Student: How does a binder grip a helical surface where greasy side chains lie among charged ones? Our target is the cyclic di-GMP phosphodiesterase response regulator RpfG from Eubacterium.

Target sequence: MQALIKTQFERCSESVRQHCLRTGSWIRKIIKELGREELLSIWQLEEMSPVDYHDIGKAETEDTPGHCTMGAQFFRNLYETKTTCFAEQIFCSVAADLCRFHHYRYDGKDNPKMVSGQDIPVIARVCAVANAFDHLQESGRQPDEAYENICKESGILYDPAVVQALGEAIHQ

Starting nanobody: QLQLVESGGGLVQAGGSLRLSCTASGSAYVMGWFRQGPGKEREFVAVIFFKVDWIYYVDSVKGRFTISRDNAKNTLYLQMNSLKSEDTAVYYCAASKTDNLDFSYWGKGTRVTVSS

In silico complex, binder last:
């Protein structure tokens, strides 16, 4: 299973892979600030974490709704055909949630089935913030400026508790 | 040793509801429900990690099944709504006393049959 994930991830461009890894680094920091670092241990499969793979669907398409669906489908197929234990099932399920939901709005507007708030998986709510933060910095914004932009969308695009945790993580 | 006793299984029509119960003789780091359908391998259905208050469902039951706990009775519940024929399985309560995700404690199972 792990070799298939590495092979699929290597089909992404270098810039997509580095963005995924930087986003994963911020996801870990934010989860620790939320006091939920044991989730990282629960989700870990040997040396791999699902937090590093939010855009793995870009191996197939750069389209925004399409890459979420393709990434989720990739991990769903692994879940159905390659998992041999509970740890592998949890890894694939959490990774699929990350891929599918990381562009969902916290307020539910324009989301499929109006999924909103705490009904969005925690990994995806954290990723939405971490992903936005990385993109804003890639566009040239300094950390404090990127954070201010994210704060404007607190409670709209982003979970307010996650936004606050990012603010704390930036100043460590 | 941790002992787990399930109850609540039975025959139910498609679209119906059942509630499974699992009484535990002690505490656990994680508890959950697993199921094994005819000719299939055992899969997780719903798990709860008590220390981090994290609940996770297999995709096929999200929105239909709810896991909950009564701490006073040391009992774990699985409320199963909008049942489908593919939910037919033996349902097992399981637990681990550690965070290594190797479930070492299992109930004997309770059978759920969903008819059309």
């Amino acid at each position: 299973m792990q070799a298939l994930i590495k092979t699929q991830f290597e089909r992404c461009s270098e810039s997509v892979r580095q963005h995924c890894l930087r986003t994963g680094s911020w996801i870990r920091k934010i989860i620790k600030e939320l006091g939920r670092e044991e989730l990282l241990s629960i989700w870990q499969l040997e040396e791999m974490s699902p937090v590093d793979y939010h855009d793995i669907g870009k191996a197939e398409t750069e389209d925004t709704p399409g890459h979420c669906t393709m990434g989720a489908q990739f991990f769903r197929n692994l879940y159905e055909t390659k998992t041999t234990c509970f740890a592998e099932q949890i890894f694939c399920s959490v990774a699929a949630d990350l891929c599918r939901f990381h562009h969902y709005r916290y307020d539910g507007k324009d989301n499929p089935k109006m999924v909103s708030g705490q009904d969005i998986p925690v990994i995806a709510r954290v990723c939405a913030v971490a992903n936005a933060f990385d993109h804003l910095q890639e566009s040239g914004r300094q950390p404090d400026e990127a954070y201010e932009n994210i704060c404007k969308e607190s409670g709209i695009l982003y979970d307010p508790a996650v936004v606050q945790a990012l603010g704390e993580a930036i100043h460590q | 040793q941790l002992q787990l006793v399930e109850s609540g299984g039975g025959l139910v029509q498609a679209g119906g509801s059942l509630r499974l119960s699992c009484t535990a003789s002690g505490s656990a780091y994680v508890m959950g429900w697993f199921r094994q359908g005819p000719g299939k391998e055992r899969e997780f259905v719903a798990v709860i990690f008590f220390k981090v208050d994290w609940i996770y469902y297999v995709d096929s039951v999200k929105g239909r099944f709810t896991i909950s706990r009564d701490n006073a009775k040391n009992t774990l519940y699985l409320q199963m709504n909008s049942l489908k024929s593919e939910d037919t399985a033996v349902y097992y309560c399981a637990a681990s006393k550690t965070d290594n995700l190797d479930f070492s404690y299992w109930g004997k199972g309770t059978r759920v049959t969903v008819s059309s």

Tutor: It must cover the hydrocarbon while leaving the charges water or a partner. Every structure and binding outcome here is computed, with nothing measured. Numbering is sequential along each chain, without an antibody scheme. Substituted residues are the binder's, and those they touch are the target's. Each candidate comes from the best design so far, the template.

Student: L101 rests against target I42 and F86, while N100 has no steady partner. Does N100T with L101P bind more tightly or more loosely?

Tutor: Far more loosely, by prediction, with no reliable pose. Proline restricts the backbone, so the pair may reshape this loop.

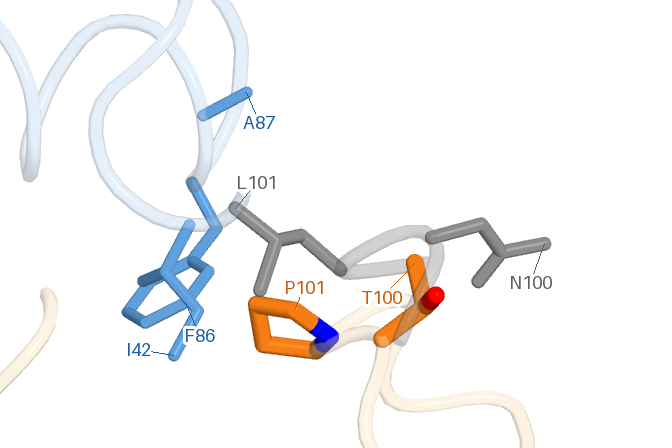
L101P and N100T on the template's pose, with old side chains gray, new ones orange, and target I42, F86 and A87 blue. The close-ups each come from a single predicted structure, whose polar contacts are dashed; some don't hold up in repeat predictions, and the text doesn't count them.

Student: Y29 grazes target E38 and I42, and K51 forms a salt bridge with E38. Do Y29H and K51N strengthen binding?

Tutor: No, predicted binding gets much weaker. H29 has no steady contact, and N51 only brushes E38. Losing the charge pair is the likeliest cause.

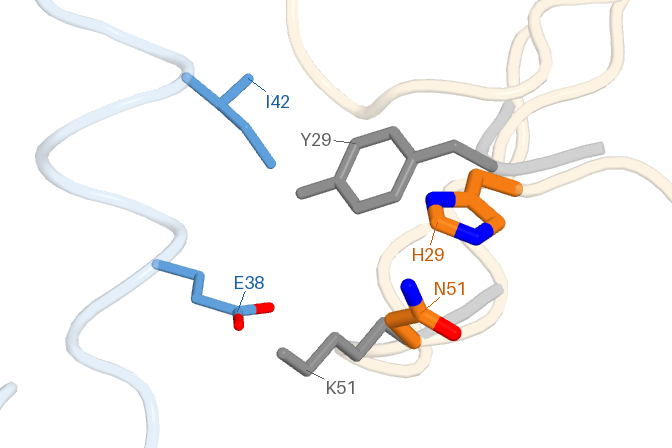
K51N and Y29H beside target E38 and I42.

Student: D53 skims target R36. Y56 lies against I90, S93 and V94, hydrogen bonding to D97 and the S93 backbone. What is expected from D53G with Y56L?

Tutor: Probably greatly diminished binding, and the pose is uncertain. Leucine lacks tyrosine's hydroxyl, though glycine may also loosen its loop.

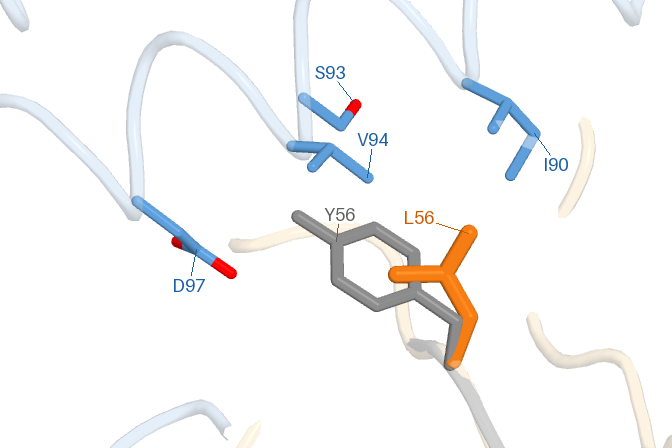
Y56L on the template's pose, with target I90, S93, V94 and D97.

Student: F49 touches target I42 and F86. If we combine F49Y with D53G, beside R36, should the binder improve?

Tutor: No, expect a steep decline, without a dependable pose. A hydroxyl may suit those oily neighbours poorly, but D53G could equally be responsible.

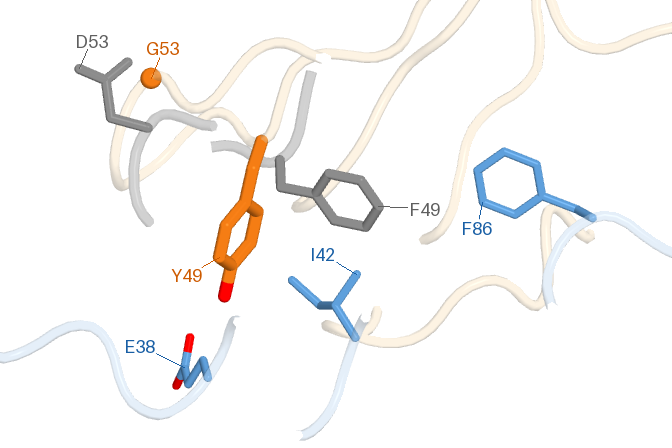
F49Y and D53G on the template's pose, with target E38, I42 and F86.

Student: Take T98E, N100T and L101P, where only L101 has steady partners, target I42 and F86. Is binding tighter or looser?

Tutor: Tighter, in the prediction, so this becomes the template. P101 touches F86, while E98 and T100 have no steady contacts. Only T98E separates this from the first candidate, so it makes the difference in this setting, though the contacts don't explain how.

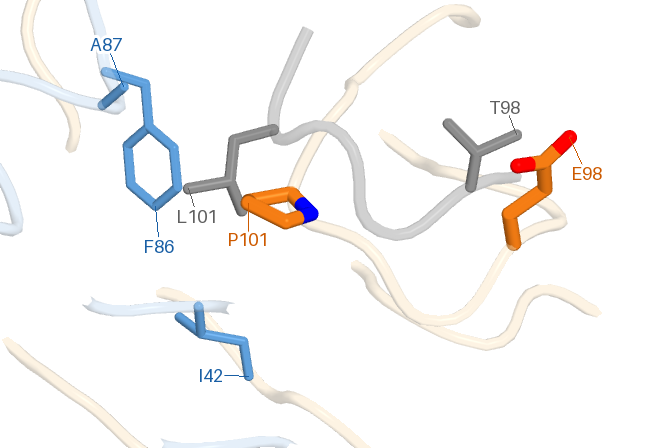
L101P and T98E with target I42, F86 and A87.

Student: K51 pairs with target E38, D99 sits near that same acid, and Y56 bonds to D97 and the S93 and V94 backbone. Do K51N, Y56Q and D99L strengthen binding?

Tutor: No, modelled binding weakens sharply, and no clear pose emerges. Losing the salt bridge and aromatic ring probably outweighs any relief from repulsion.

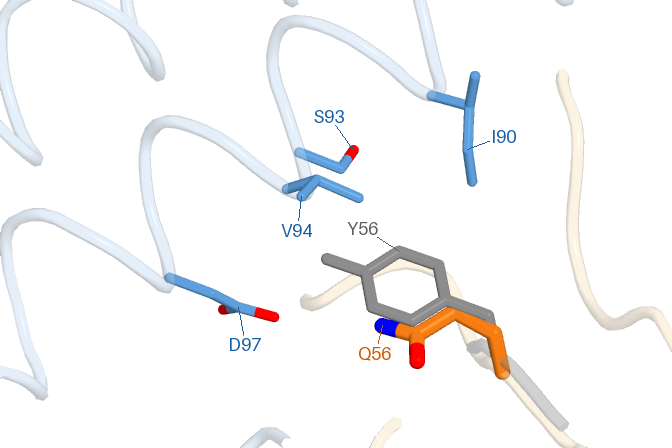
Y56Q on the template's pose, with target I90, S93, V94 and D97.

Student: D53 makes a backbone hydrogen bond to target R36, and F103 meets F86. What should we expect from D53F with F103Y?

Tutor: Probably much poorer binding. Y103 still meets F86, but F53 loses R36. Binder F49 also leaves F86, and binder Y56 loses I90 and its V94 bond, suggesting that the disturbance spreads.

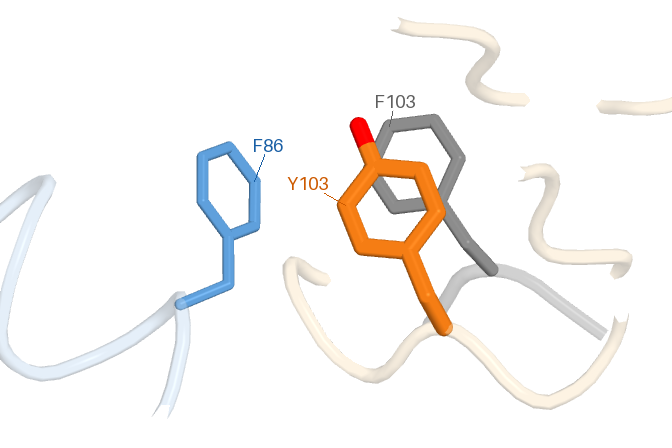
F103Y beside target F86.

Student: Neither V30 nor S104 steadily touches the target. Should V30A with S104Q improve the binder?

Tutor: Yes, expect a large improvement, and both join the template. Neither new residue makes steady contact, but binder V52 gains packing against target R36 and L39, while binder Y56 loses its V94 bond. The effect may be indirect, through loop seating, and neither substitution can take sole credit.

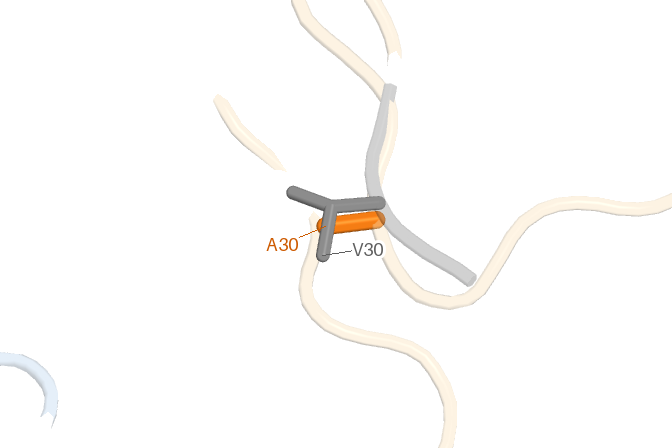
V30A, with no target residue near enough to draw.

Student: V52 nestles among target R36, E38 and L39, its backbone bonding to R36, and D99 remains near E38. Does V52K with D99Y bind more tightly or more loosely?

Tutor: Far more loosely, as computed, with no trustworthy placement. A long, positive lysine may fit badly beside R36, although D99Y could contribute.

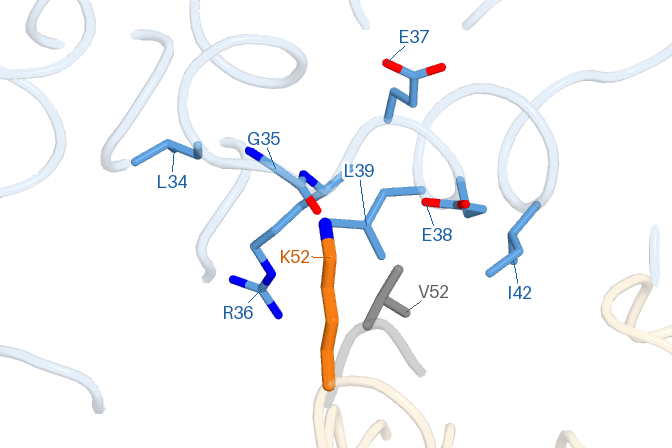
V52K on the template's pose, with target residues including R36, E38 and L39.

Student: W54 spans target L39, I42, W43, I90 and V94, and P101 now touches I42. Do W54V and P101Q strengthen binding?

Tutor: No, predicted binding is much weaker. V54 reaches only L39. Q101 touches A87 and bonds to the backbone of S41, I42 and Q44, but that apparently cannot replace the broad hydrophobic cover of tryptophan.

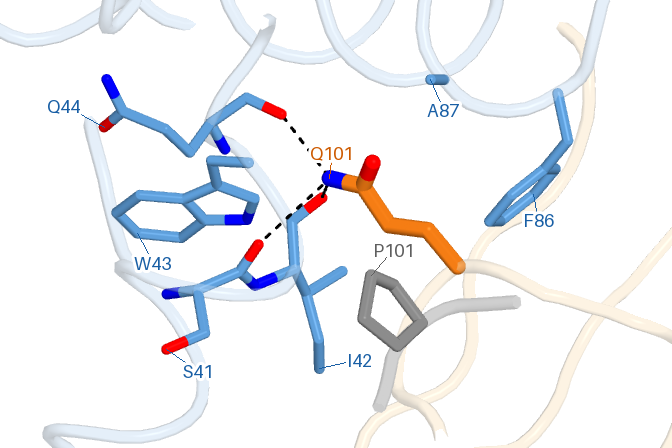
P101Q with target residues including S41, I42, Q44 and A87.

Student: Starting from those same contacts, what is expected if W54V comes with P101W?

Tutor: Probably severely diminished binding. W101 covers target I42, F86 and A87, yet V54 again keeps only L39. The shared valine is the natural suspect, though it is never tested alone.

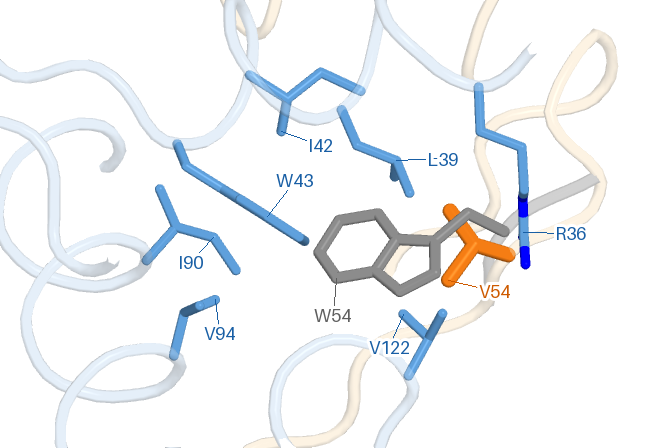
W54V with target residues including L39, I42, W43, I90 and V94.

Student: With W54 in that hydrophobic patch and F103 against target F86, should W54F plus F103Y bring improvement?

Tutor: No, expect a large decline and an unresolved pose. Phenylalanine may underfill the patch, or the added hydroxyl at 103 may be costly.

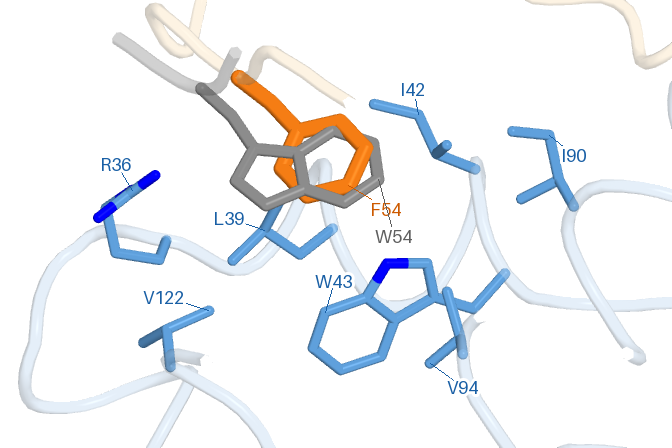
W54F with target residues including L39, W43 and V94.

Student: Y29 skims target E38 and I42, F49 touches I42 and F86, and V52 meets R36, E38 and L39. Do Y29A, F49W and V52T tighten or loosen binding?

Tutor: They are predicted to loosen it, though less drastically. A29 has no steady partner, W49 adds I90, and T52 adds a hydrogen bond to R36 but packs only against L39. Binder R42, E43 and F44 lose bonds to target Q89 and Y79, so local gains may come at the price of a shifted fit.

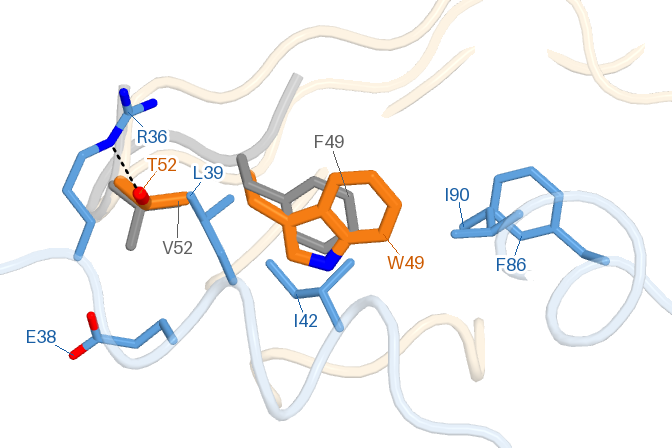
V52T and F49W with target R36, E38, L39, I42, F86 and I90.

Student: V52 sits by target R36, E38 and L39, while Y56 bonds to S93 and D97. Do V52W and Y56Q strengthen binding?

Tutor: No, computed binding falls steeply, with no convincing pose. Tryptophan may crowd a site that suits valine, and glutamine lacks tyrosine's flat packing face.

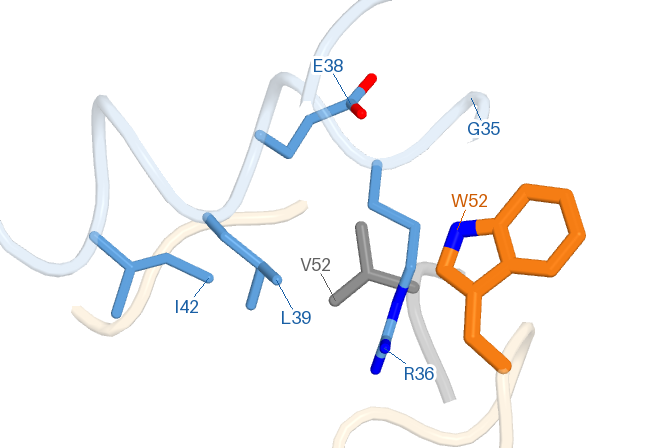
V52W on the template's pose, with target G35, R36, E38, L39 and I42.

Student: Y29 only brushes target E38 and I42, and A30 has no steady partner. What is the expected outcome of Y29K with A30G?

Tutor: Probably improved binding, and both carry forward into the template. Neither makes steady contact. Binder E43 gains packing with target Y79 and binder D99 with I42, while binder F49 loses F86. A subtle repositioning is plausible, but the contacts leave the cause open.

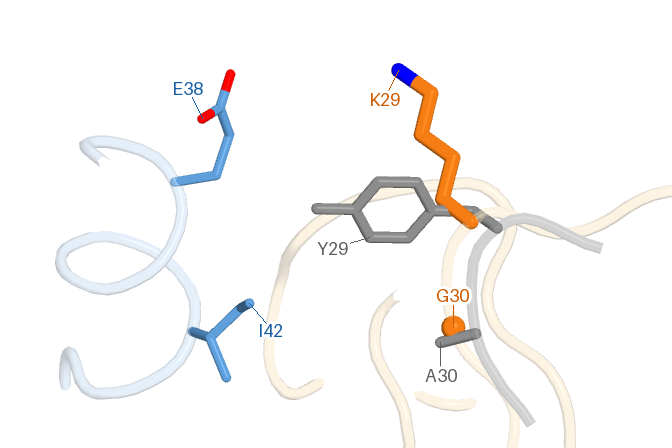
Y29K and A30G with target E38 and I42.

Student: W54 still covers its hydrophobic patch, and P101 touches target I42, F86 and A87. If we introduce W54Y and P101L, should the binder improve?

Tutor: No, expect a sharp decline. Y54 keeps L39 and W43, hydrogen bonding to the latter, but gives up I42, I90 and V94. L101 adds I90, which seemingly cannot compensate for the smaller ring.

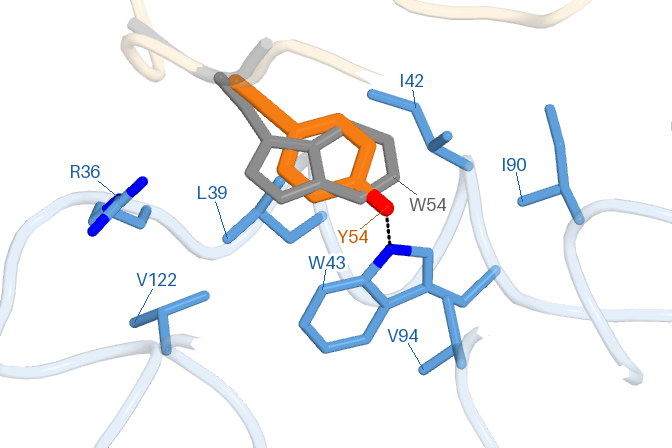
W54Y with target residues including L39, I42, W43, I90 and V94.

Student: V47 touches target F86, and D99 lies against E38 and I42. Does V47Y with D99K bind more tightly or more loosely?

Tutor: Much more loosely, by prediction. K99 merely grazes S41 and I42, forming no bridge to E38. Y47 keeps F86, but binder F34 loses it, and bonds to target Y79 and Q89 disappear. Tyrosine's bulk may wedge this region apart.

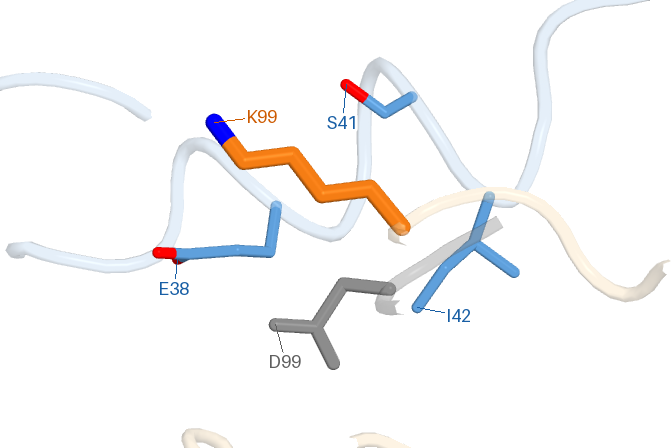
D99K with target E38, S41 and I42.

Student: With W54 on the patch around target W43, and D99 beside E38 and I42, do W54Y and D99L strengthen binding?

Tutor: No, expected binding is far weaker, and the pose is unreliable. Shrinking the ring may again be costly, and removing the like charge does not rescue this pair.

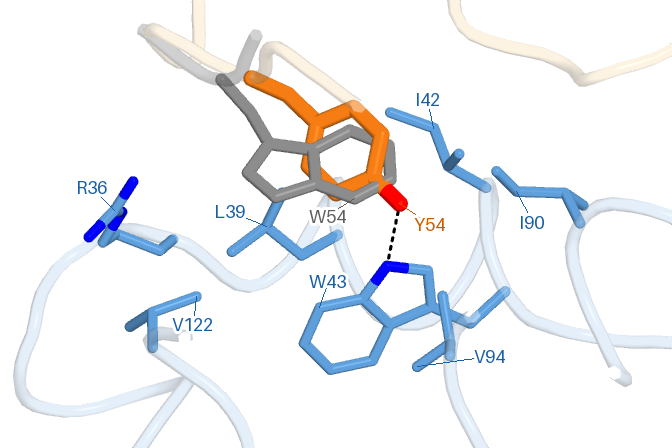
W54Y with target residues including L39, W43 and I90.

Student: Which design ranks highest overall?

Tutor: The one carrying Y29K, V30G, T98E, N100T, L101P and S104Q. It is predicted to bind far better than the start, with a confidently modelled interface.

Its sequence: QLQLVESGGGLVQAGGSLRLSCTASGSAKGMGWFRQGPGKEREFVAVIFFKVDWIYYVDSVKGRFTISRDNAKNTLYLQMNSLKSEDTAVYYCAASKEDTPDFQYWGKGTRVTVSS

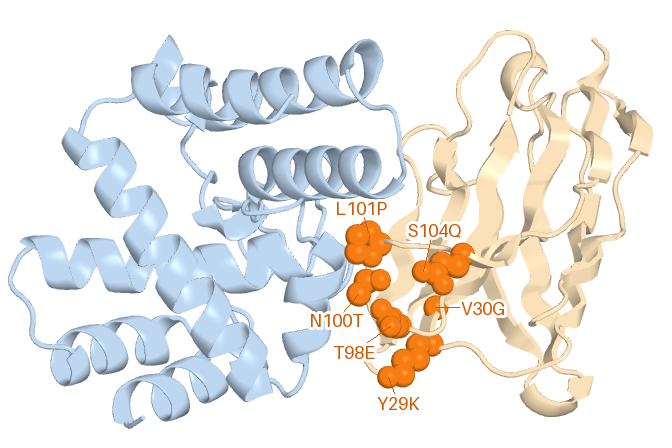
The final complex, with the target pale blue, the binder pale orange, and side chains that differ from the start as orange spheres.

Student: So what does this target want from a binder?

Tutor: The predictions favor a hydrophobic centre with polar anchors around it. On the binder, that means tryptophan at 54 across target L39, I42, W43, I90 and V94, and tyrosine at 56, which both packs and bonds to target S93 and D97. Binder F34, F44, V47, P101 and F103 surround target F86, while binder F49 covers target I42 and compact V52 fits beside target R36. Binder K51, D59 and K62 form salt bridges with target E38, R76 and D97 respectively, and binder residues 42 to 44 hydrogen bond to target Y79 and Q89.

They disfavor candidates that shrink 54, replace the tyrosine at 56, neutralize 51, or add bulk or polarity at 47, 49, 52 or 103, although grouped substitutions leave individual blame uncertain. The favored designs keep those side chains and vary mostly positions with little direct contact, at 29 and 30 and in the loop from 98 to 104.